The target is membrane-associated guanylate kinase, WW and PDZ domain-containing protein 3-like from Notothenioidei, possibly just one domain of it: MSRTLKKKKHWSGKVVECAVSWGNLGDFGTVVEVLGGAELGQFPYLGQMKLDVLVCHVGKLPYYGDVLLEVNGTPVSGLTNRDTLAVIRHFREPIRLKTVKPA

The starting design is a 92-residue helical minibinder: SREDRERLREALRILEEIREEMRRKIERVRERYGGDFRFIGIFIRALGFFERQMRRIRRLARQGRIDEAFDLYELLLIAFFDYQIEHLDRLQ

This is the structural model for those sequences.
């Protein structure tokens, strides 16, 4: 890894992590909108959330528009919307989300 | 500005280094695990998306939208640096 790439570690301070559950009341995508995706030339990002259903156990819930980077350590950047949801369905709640606020 | 253009050229050089490292690691994984389409397909699609974002950065720069180009550069670094290094390394 080059000296220039090592400088990239300071970007990790912008990543926010949370652990969320939704009481298994339907598919995650019906409780938290997953928008965008590679088929639209976009990163997957989060939309509307049913705040009366979601429980945040660790950290803070992301905001509308936050880019979704990882689900339980599995990266989702570069995936389609459908594949992103499939990754999420692979895991049981609570799930850990890593997000970053778009600029 | 001239300084902004110089910074952007260096940013694209960094992204190219990441792209090439991703490509090499994907090829090594393909050789080790053979034709597992589902597994390798995800990485190939992620690399394609990365390359499209690099073209988008260049386009924004040509349009004079330098701040947007840097914003996308930063997001691309965040999204793909750890992804490429950690995830693909675990498969080797």

The site spreads over target helices, strands and loops. The binder's first helix lies against the target's N-terminus, around S2, T4 and L5. Its second meets target A38, G41, Q42, F43, G78 and L79, and its third runs across target W11, K14, F43, V67, P75 and S77.

Every structure and outcome here is computed, and none is measured. Each round mutates the best design so far, called the parent, which changes only when a round improves on it.

## Round 1: position 49

Problem: Binder F49, in helix 2, nestles among target A38, G41, Q42, F43 and G78. Predict how F to Y at position 49 shifts affinity.

Solution: Downward; predicted affinity drops sharply, and the complex can no longer be modelled reliably. Tyrosine adds only a hydroxyl, so this spot may lack the room or the hydrogen-bond partner it needs.

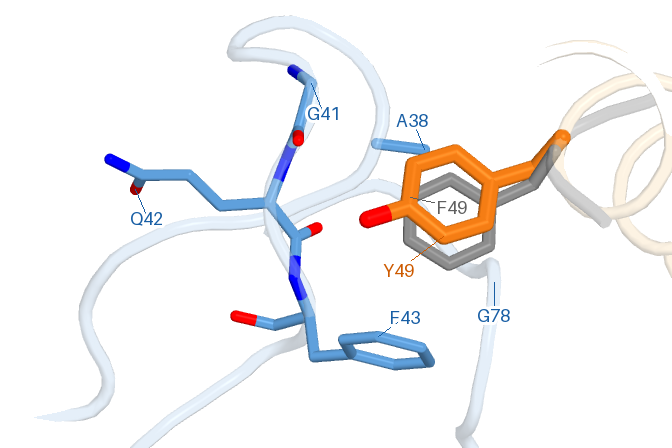
F to Y at binder position 49 beside target A38, G41, Q42, F43 and G78, with the old side chain gray, the new one orange and target residues blue. Dashes in these pictures mark polar contacts in a single prediction; a bond that most other predictions lack is treated as absent in the text.

## Round 2: positions 49 and 81

Problem: Binder F49 sits by target F43, and binder F81 touches target M1, L5, K8 and K9. Evaluate F to G at position 49 with F to Y at position 81: better, worse or equivalent?

Solution: A much worse binder, by prediction, with no trustworthy placement. Glycine removes the ring and tends to loosen helices, but this round cannot separate the two mutations.

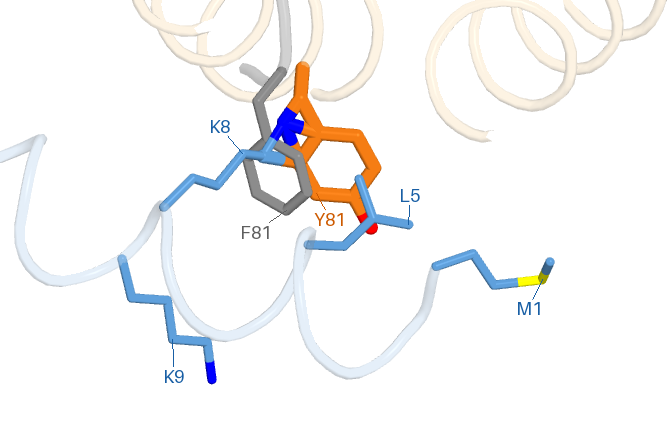
F to Y at binder position 81, with target M1, L5, K8 and K9.

## Round 3: position 77

Problem: Binder L77, in helix 3, leans on target K8 and W11. Is L to I at position 77 expected to increase affinity?

Solution: No; little change is expected. Isoleucine loses K8 but keeps W11, which may simply need a hydrophobic neighbor.

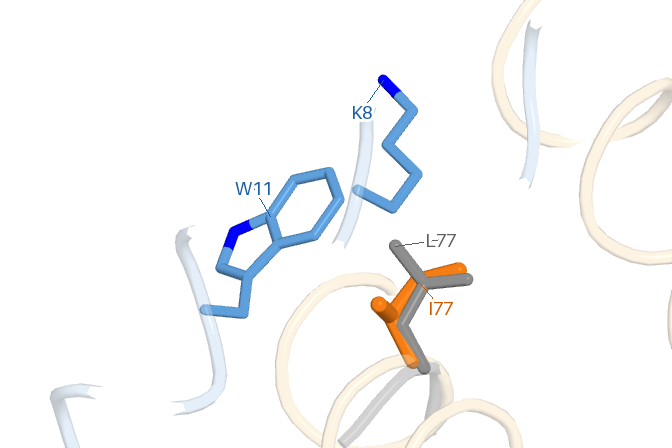
L to I at binder position 77, with target K8 and W11.

## Round 4: positions 49 and 82

Problem: Binder F49 lies against target F43, while binder D82 grazes target K9. Does F to Y at position 49 with D to E at position 82 strengthen binding?

Solution: No, predicted binding gets far weaker, and the binder's placement is uncertain. The tyrosine alone did this in round 1, and the longer acid brings no rescue.

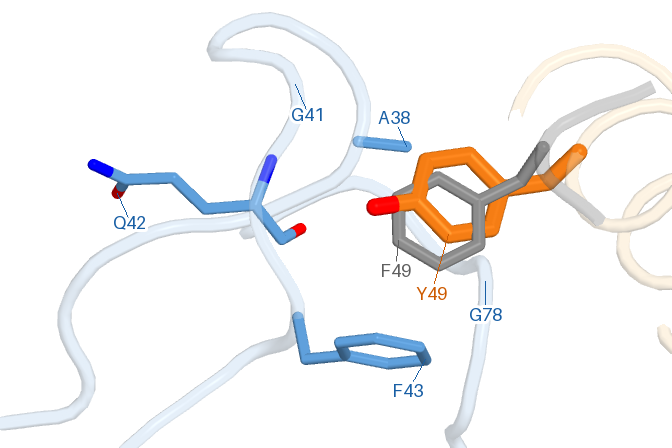
F to Y at binder position 49, with target A38, G41, Q42, F43 and G78.

## Round 5: position 84

Problem: Binder Q84, in helix 3, makes no lasting contact with the target. Predict how Q to Y at position 84 shifts affinity.

Solution: Upward; predicted affinity rises. The ring rests on target P75 and S77, and the tyrosine hydrogen-bonds to the S77 backbone. This new hold on the loop probably outweighs the packing lost between binder E74 and target W11, and between binder F81 and target K8. Y84 joins the parent.

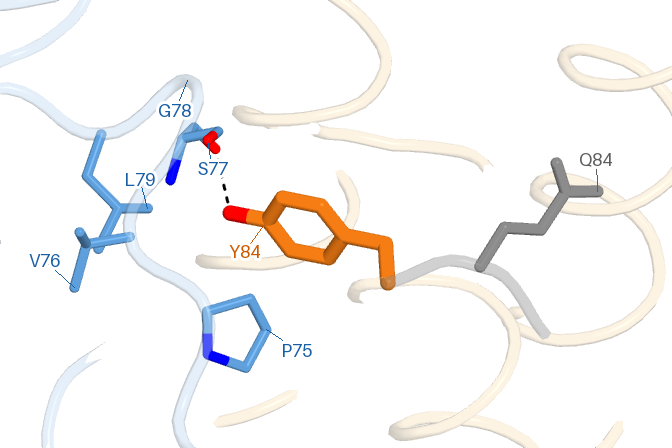
Q to Y at binder position 84, with the target loop from P75 to L79.

## Round 6: position 49

Problem: With Y84 in place, binder F49 still sits by target F43 and G78. Evaluate F to Y at position 49: better, worse or equivalent?

Solution: Much worse, by prediction, again with no dependable model of the complex. The added loop contacts apparently cannot compensate.

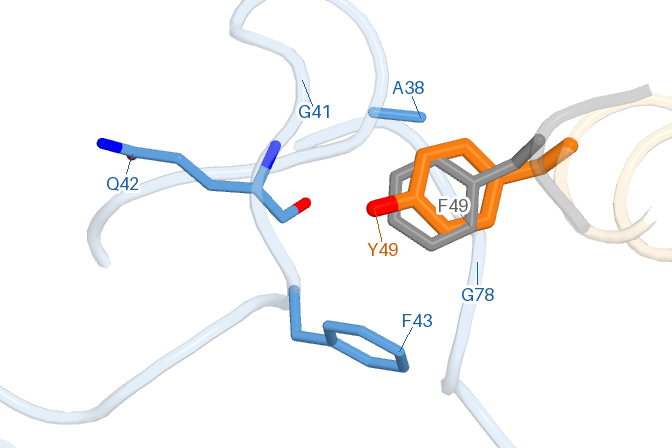
F to Y at binder position 49, with target A38, G41, Q42, F43 and G78.

## Round 7: positions 83 and 87

Problem: In helix 3, binder Y83 touches target L69, E70 and K98, and binder H87 touches target P75. Is Y to S at position 83 with H to E at position 87 expected to increase affinity?

Solution: Yes, a large increase is expected. S83 hydrogen-bonds to target E70 and touches P75, as does E87. Binder I78 gains target L69, binder D82 forms a salt bridge with target K9, and binder E17 bonds to the target's S2 backbone. The smaller serine may let the helix settle better, though neither mutation is tested alone. Both join the parent.

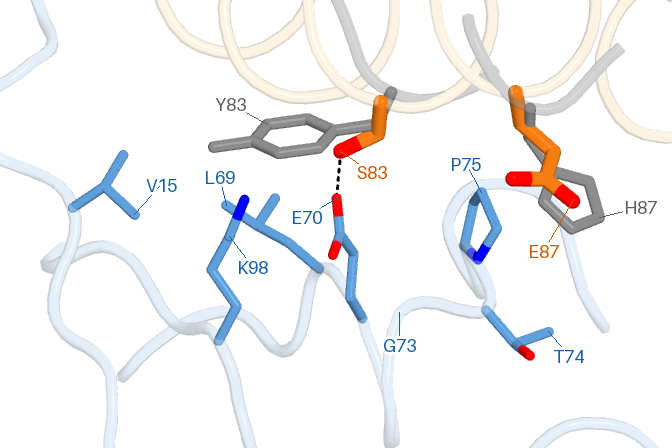
Y to S at binder position 83 and H to E at position 87, with target L69, E70, P75 and K98.

## Round 8: position 49

Problem: Binder F49 contacts target A38, G41, Q42, F43 and G78. Does F to H at position 49 strengthen binding?

Solution: No, modelled binding gets far weaker. Histidine keeps these neighbors except G41, and contacts shift elsewhere, with binder E17 losing its bond to target S2. A smaller, more polar ring probably suits this surface poorly.

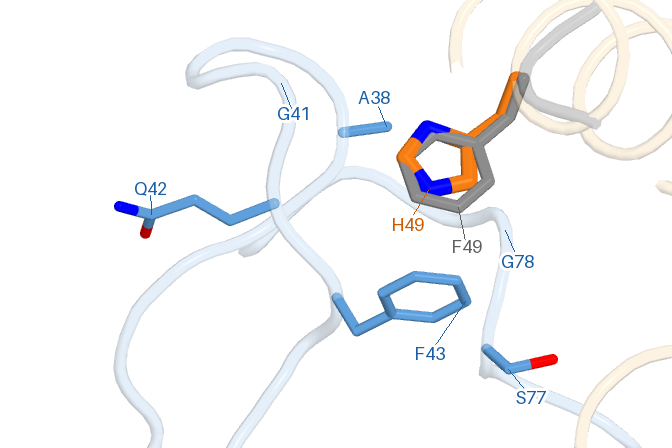
F to H at binder position 49, with target A38, G41, Q42, F43, S77 and G78.

## Round 9: position 49

Problem: Binder F49 spans the gap between target F43 and G78. Predict how F to A at position 49 shifts affinity.

Solution: Downward; predicted affinity falls steeply. Alanine reaches only G78, and new contacts from binder R38 and F39 to target H90 do not compensate. Alanine favors helices, so the missing ring is the likely cause.

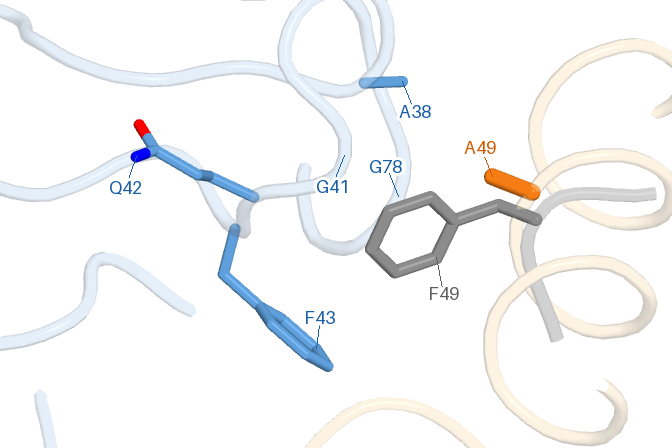
F to A at binder position 49, with target A38, G41, Q42, F43 and G78.

## Round 10: position 74

Problem: Binder E74, in helix 3, forms a salt bridge with target K14. Evaluate E to I at position 74: better, worse or equivalent?

Solution: Equivalent, as predicted affinity hardly moves. Isoleucine only brushes target H10 and K14. The lost bridge may be worth little because water competes for both charges.

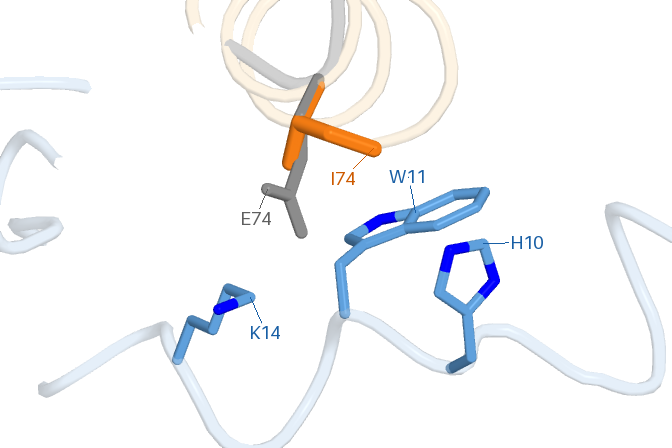
E to I at binder position 74, with target H10, W11 and K14.

## Round 11: position 42

Problem: Binder I42, in helix 2, rests against target L79. Is I to R at position 42 expected to increase affinity?

Solution: Yes, an increase is expected. Arginine keeps the L79 contact, and binder Y84 gains a hydrogen bond to the target's P75 backbone. Arginine's own contacts do not explain the gain, which may be indirect. R42 joins the parent.

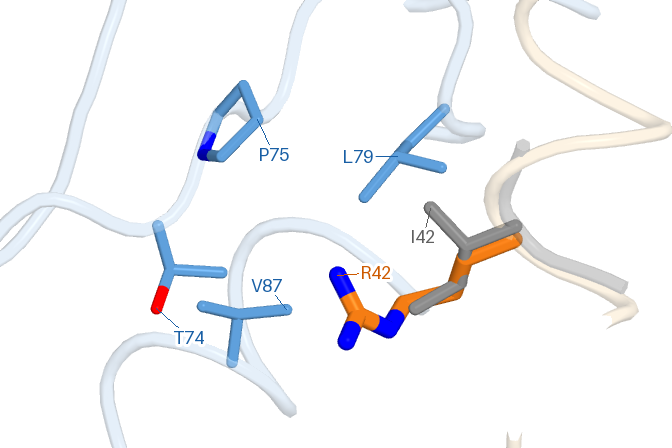
I to R at binder position 42, with target T74, P75, L79 and V87.

## Round 12: position 71

Problem: Binder D71, in helix 3, touches the target's C-terminal A103. Does D to A at position 71 strengthen binding?

Solution: No, predicted binding stays roughly where it was. Alanine only skims A103, suggesting that this contact contributes little.

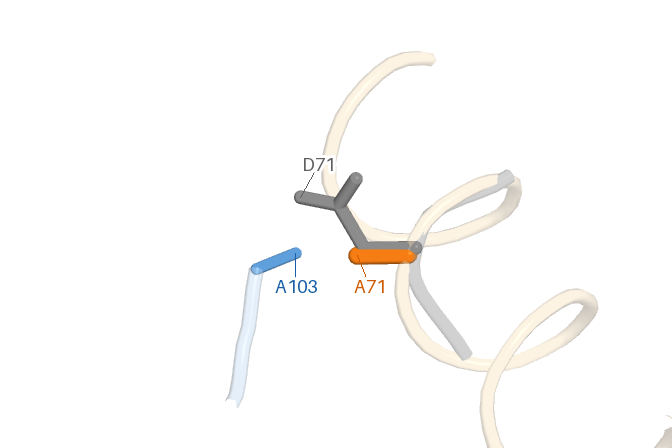
D to A at binder position 71, with target A103.

## Round 13: position 90

Problem: Binder R90, near the end of helix 3, hydrogen-bonds to the target's G73 backbone. Predict how R to E at position 90 shifts affinity.

Solution: Neither direction; predicted affinity is about unchanged. Glutamate finds no steady partner, so the original bond seems dispensable.

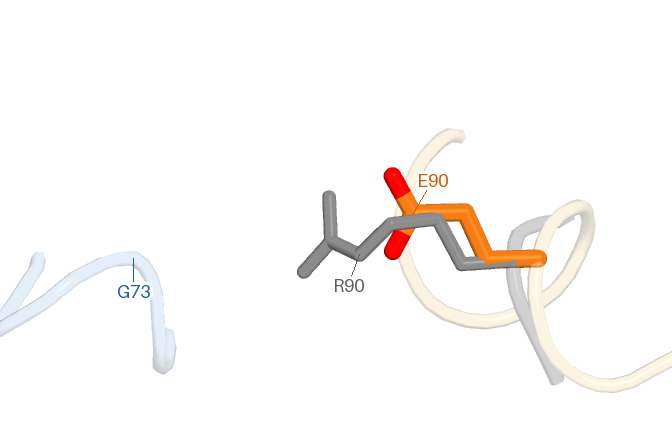
R to E at binder position 90, with target G73.

## Round 14: positions 78 and 87

Problem: Binder I78 lies against target W11, and binder E87 against target P75. Evaluate I to W at position 78 with E to G at position 87: better, worse or equivalent?

Solution: A much worse binder, by prediction. Tryptophan touches target W11, S12 and V15, while glycine lets go of P75. Binder L77 loses target W11, and binder Y84 loses its P75 hydrogen bond. Crowding at 78, a looser helix at 87, or both could be responsible.

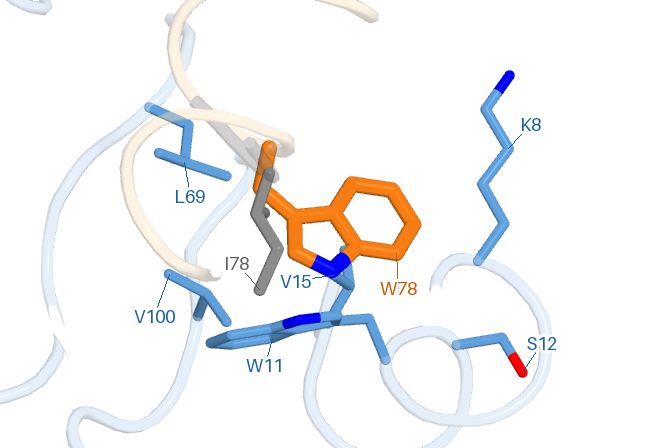
I to W at binder position 78, with target W11, S12, V15 and their neighbors.

## Round 15: positions 42 and 77

Problem: Binder R42 touches target L79, and binder L77 touches target W11. Is R to G at position 42 with L to V at position 77 expected to increase affinity?

Solution: No; little change is expected. Valine keeps W11, and glycine hardly reaches L79. Unless the two effects cancel, round 11's gain may owe more to removing isoleucine than to adding arginine.

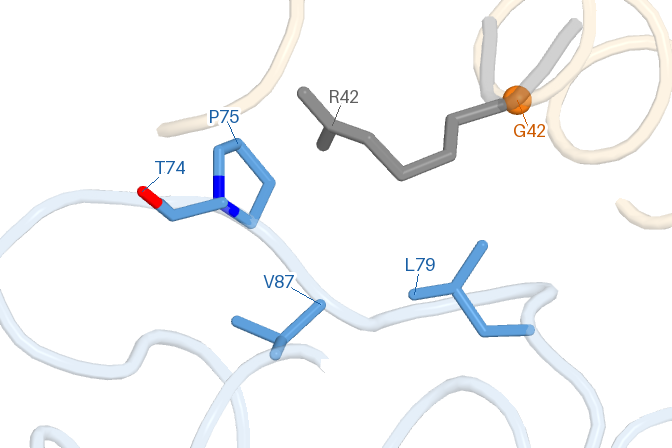
R to G at binder position 42, with target T74, P75, L79 and V87.

## Round 16: position 81

Problem: Binder F81 now contacts target M1, L5 and W11. Does F to Y at position 81 strengthen binding?

Solution: No, modelled binding stays about level. Tyrosine keeps M1 and L5 and trades W11 for K8. This tolerance points to the glycine at 49 as the trouble in round 2, although the parent has since changed.

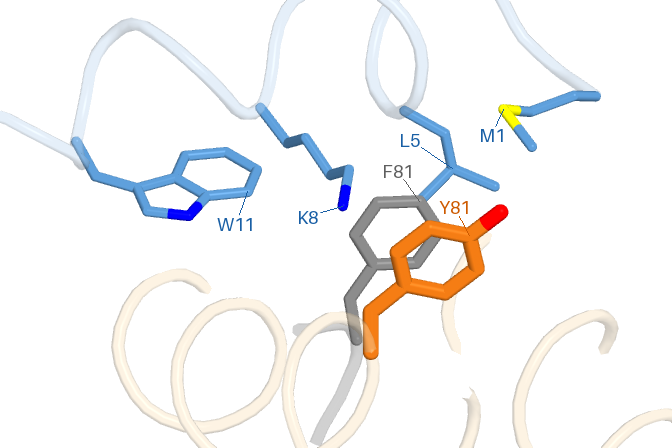
F to Y at binder position 81, with target M1, L5, K8 and W11.

## Round 17: positions 17 and 86

Problem: Binder E17, in helix 1, hydrogen-bonds to the target's S2 backbone, while binder E86 has no regular partner. Predict how E to Q at position 17 with E to M at position 86 shifts affinity.

Solution: Neither direction; predicted affinity holds steady. Neither new residue keeps hold of the target. A bond to a possibly mobile chain end may count for little.

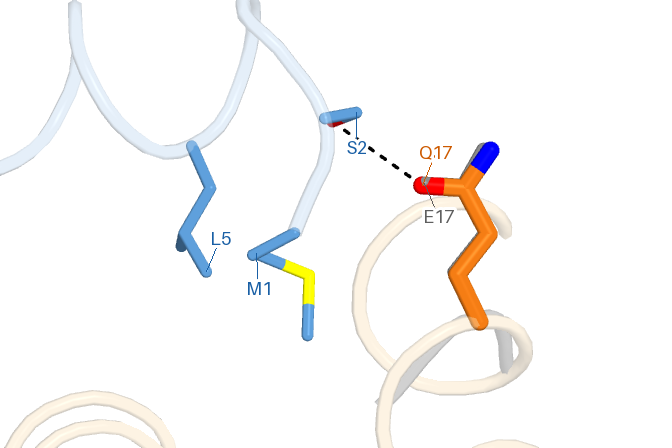
E to Q at binder position 17, with target M1, S2 and L5.

## Round 18: positions 73 and 75

Problem: Binder Y73 grazes target T4, and binder L75 sits against target F43 and V67. Evaluate Y to L at position 73 with L to W at position 75: better, worse or equivalent?

Solution: Much worse, by prediction. L73 makes no lasting contact, while W75 keeps F43 and V67 and extends along target V100 to A103. The binder shifts, and its I14 and I18 lose target L5. Tryptophan's bulk may displace it, though the mutations are not separated.

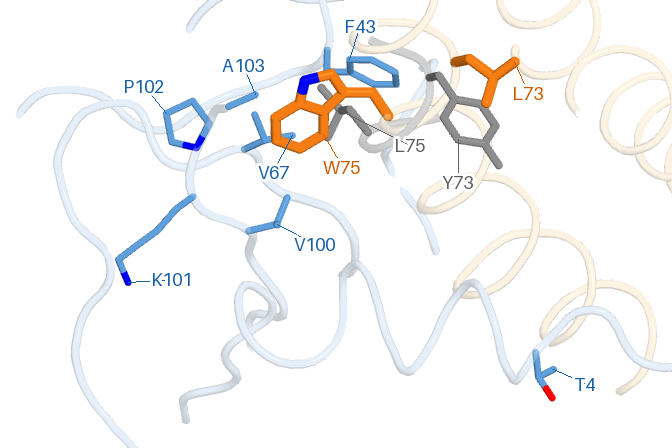
L to W at binder position 75 and Y to L at position 73, with target T4, F43, V67 and V100 to A103.

## Round 19: position 49

Problem: Binder F49 remains among target A38, G41, Q42, F43 and G78. Is F to M at position 49 expected to increase affinity?

Solution: No; a large decrease is expected. Methionine touches the same residues, but binder L75, F80 and S83 lose target V67, S77 and P75, respectively. A flexible hydrophobic chain apparently cannot stand in for a flat, rigid ring.

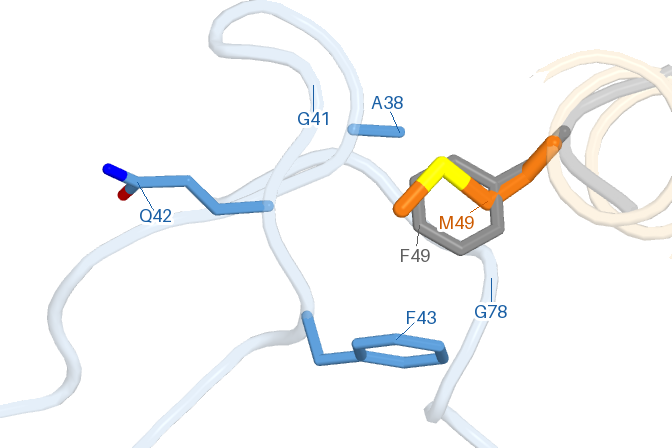
F to M at binder position 49, with target A38, G41, Q42, F43 and G78.

## What the predictions favor

The best design comes from round 11 and carries R42, S83, Y84 and E87. Its interface is modelled confidently, and it is predicted to bind far better than the start: SREDRERLREALRILEEIREEMRRKIERVRERYGGDFRFIGRFIRALGFFERQMRRIRRLARQGRIDEAFDLYELLLIAFFDSYIEELDRLQ

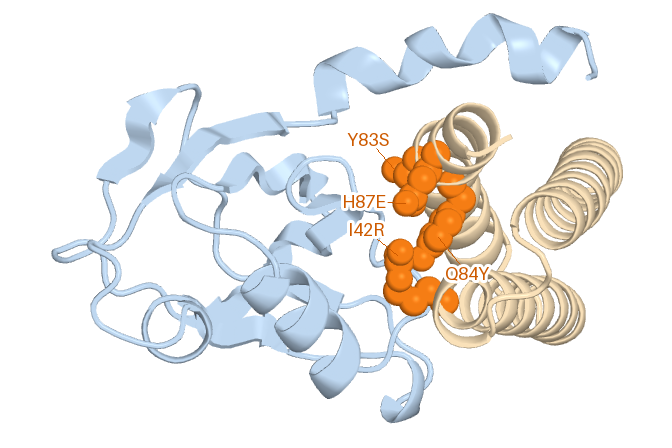
The whole final complex, with the target pale blue, the binder pale orange and side chains that differ from the start as orange spheres.

Above all, the predictions favor phenylalanine at binder position 49, against target F43 and the nearby glycines. Tyrosine, histidine, alanine and methionine each fare far worse, suggesting a need for a nonpolar ring of just this shape.

Along the target's E70 and P75 to S77, they favor tyrosine at binder position 84 for packing and backbone hydrogen bonds, plus serine at 83 paired with glutamate at 87. At binder position 42, arginine beats isoleucine, though its charge may be unnecessary.

Around target L5, W11, F43 and V67, the favored design keeps hydrophobic side chains: medium-sized at binder positions 75, 77 and 78, and aromatic at 81. Tryptophan at 75 or 78 and glycine at 87 look best avoided, although each is tested only alongside another mutation. The polar contacts from binder positions 17, 71, 74 and 90 appear to matter little.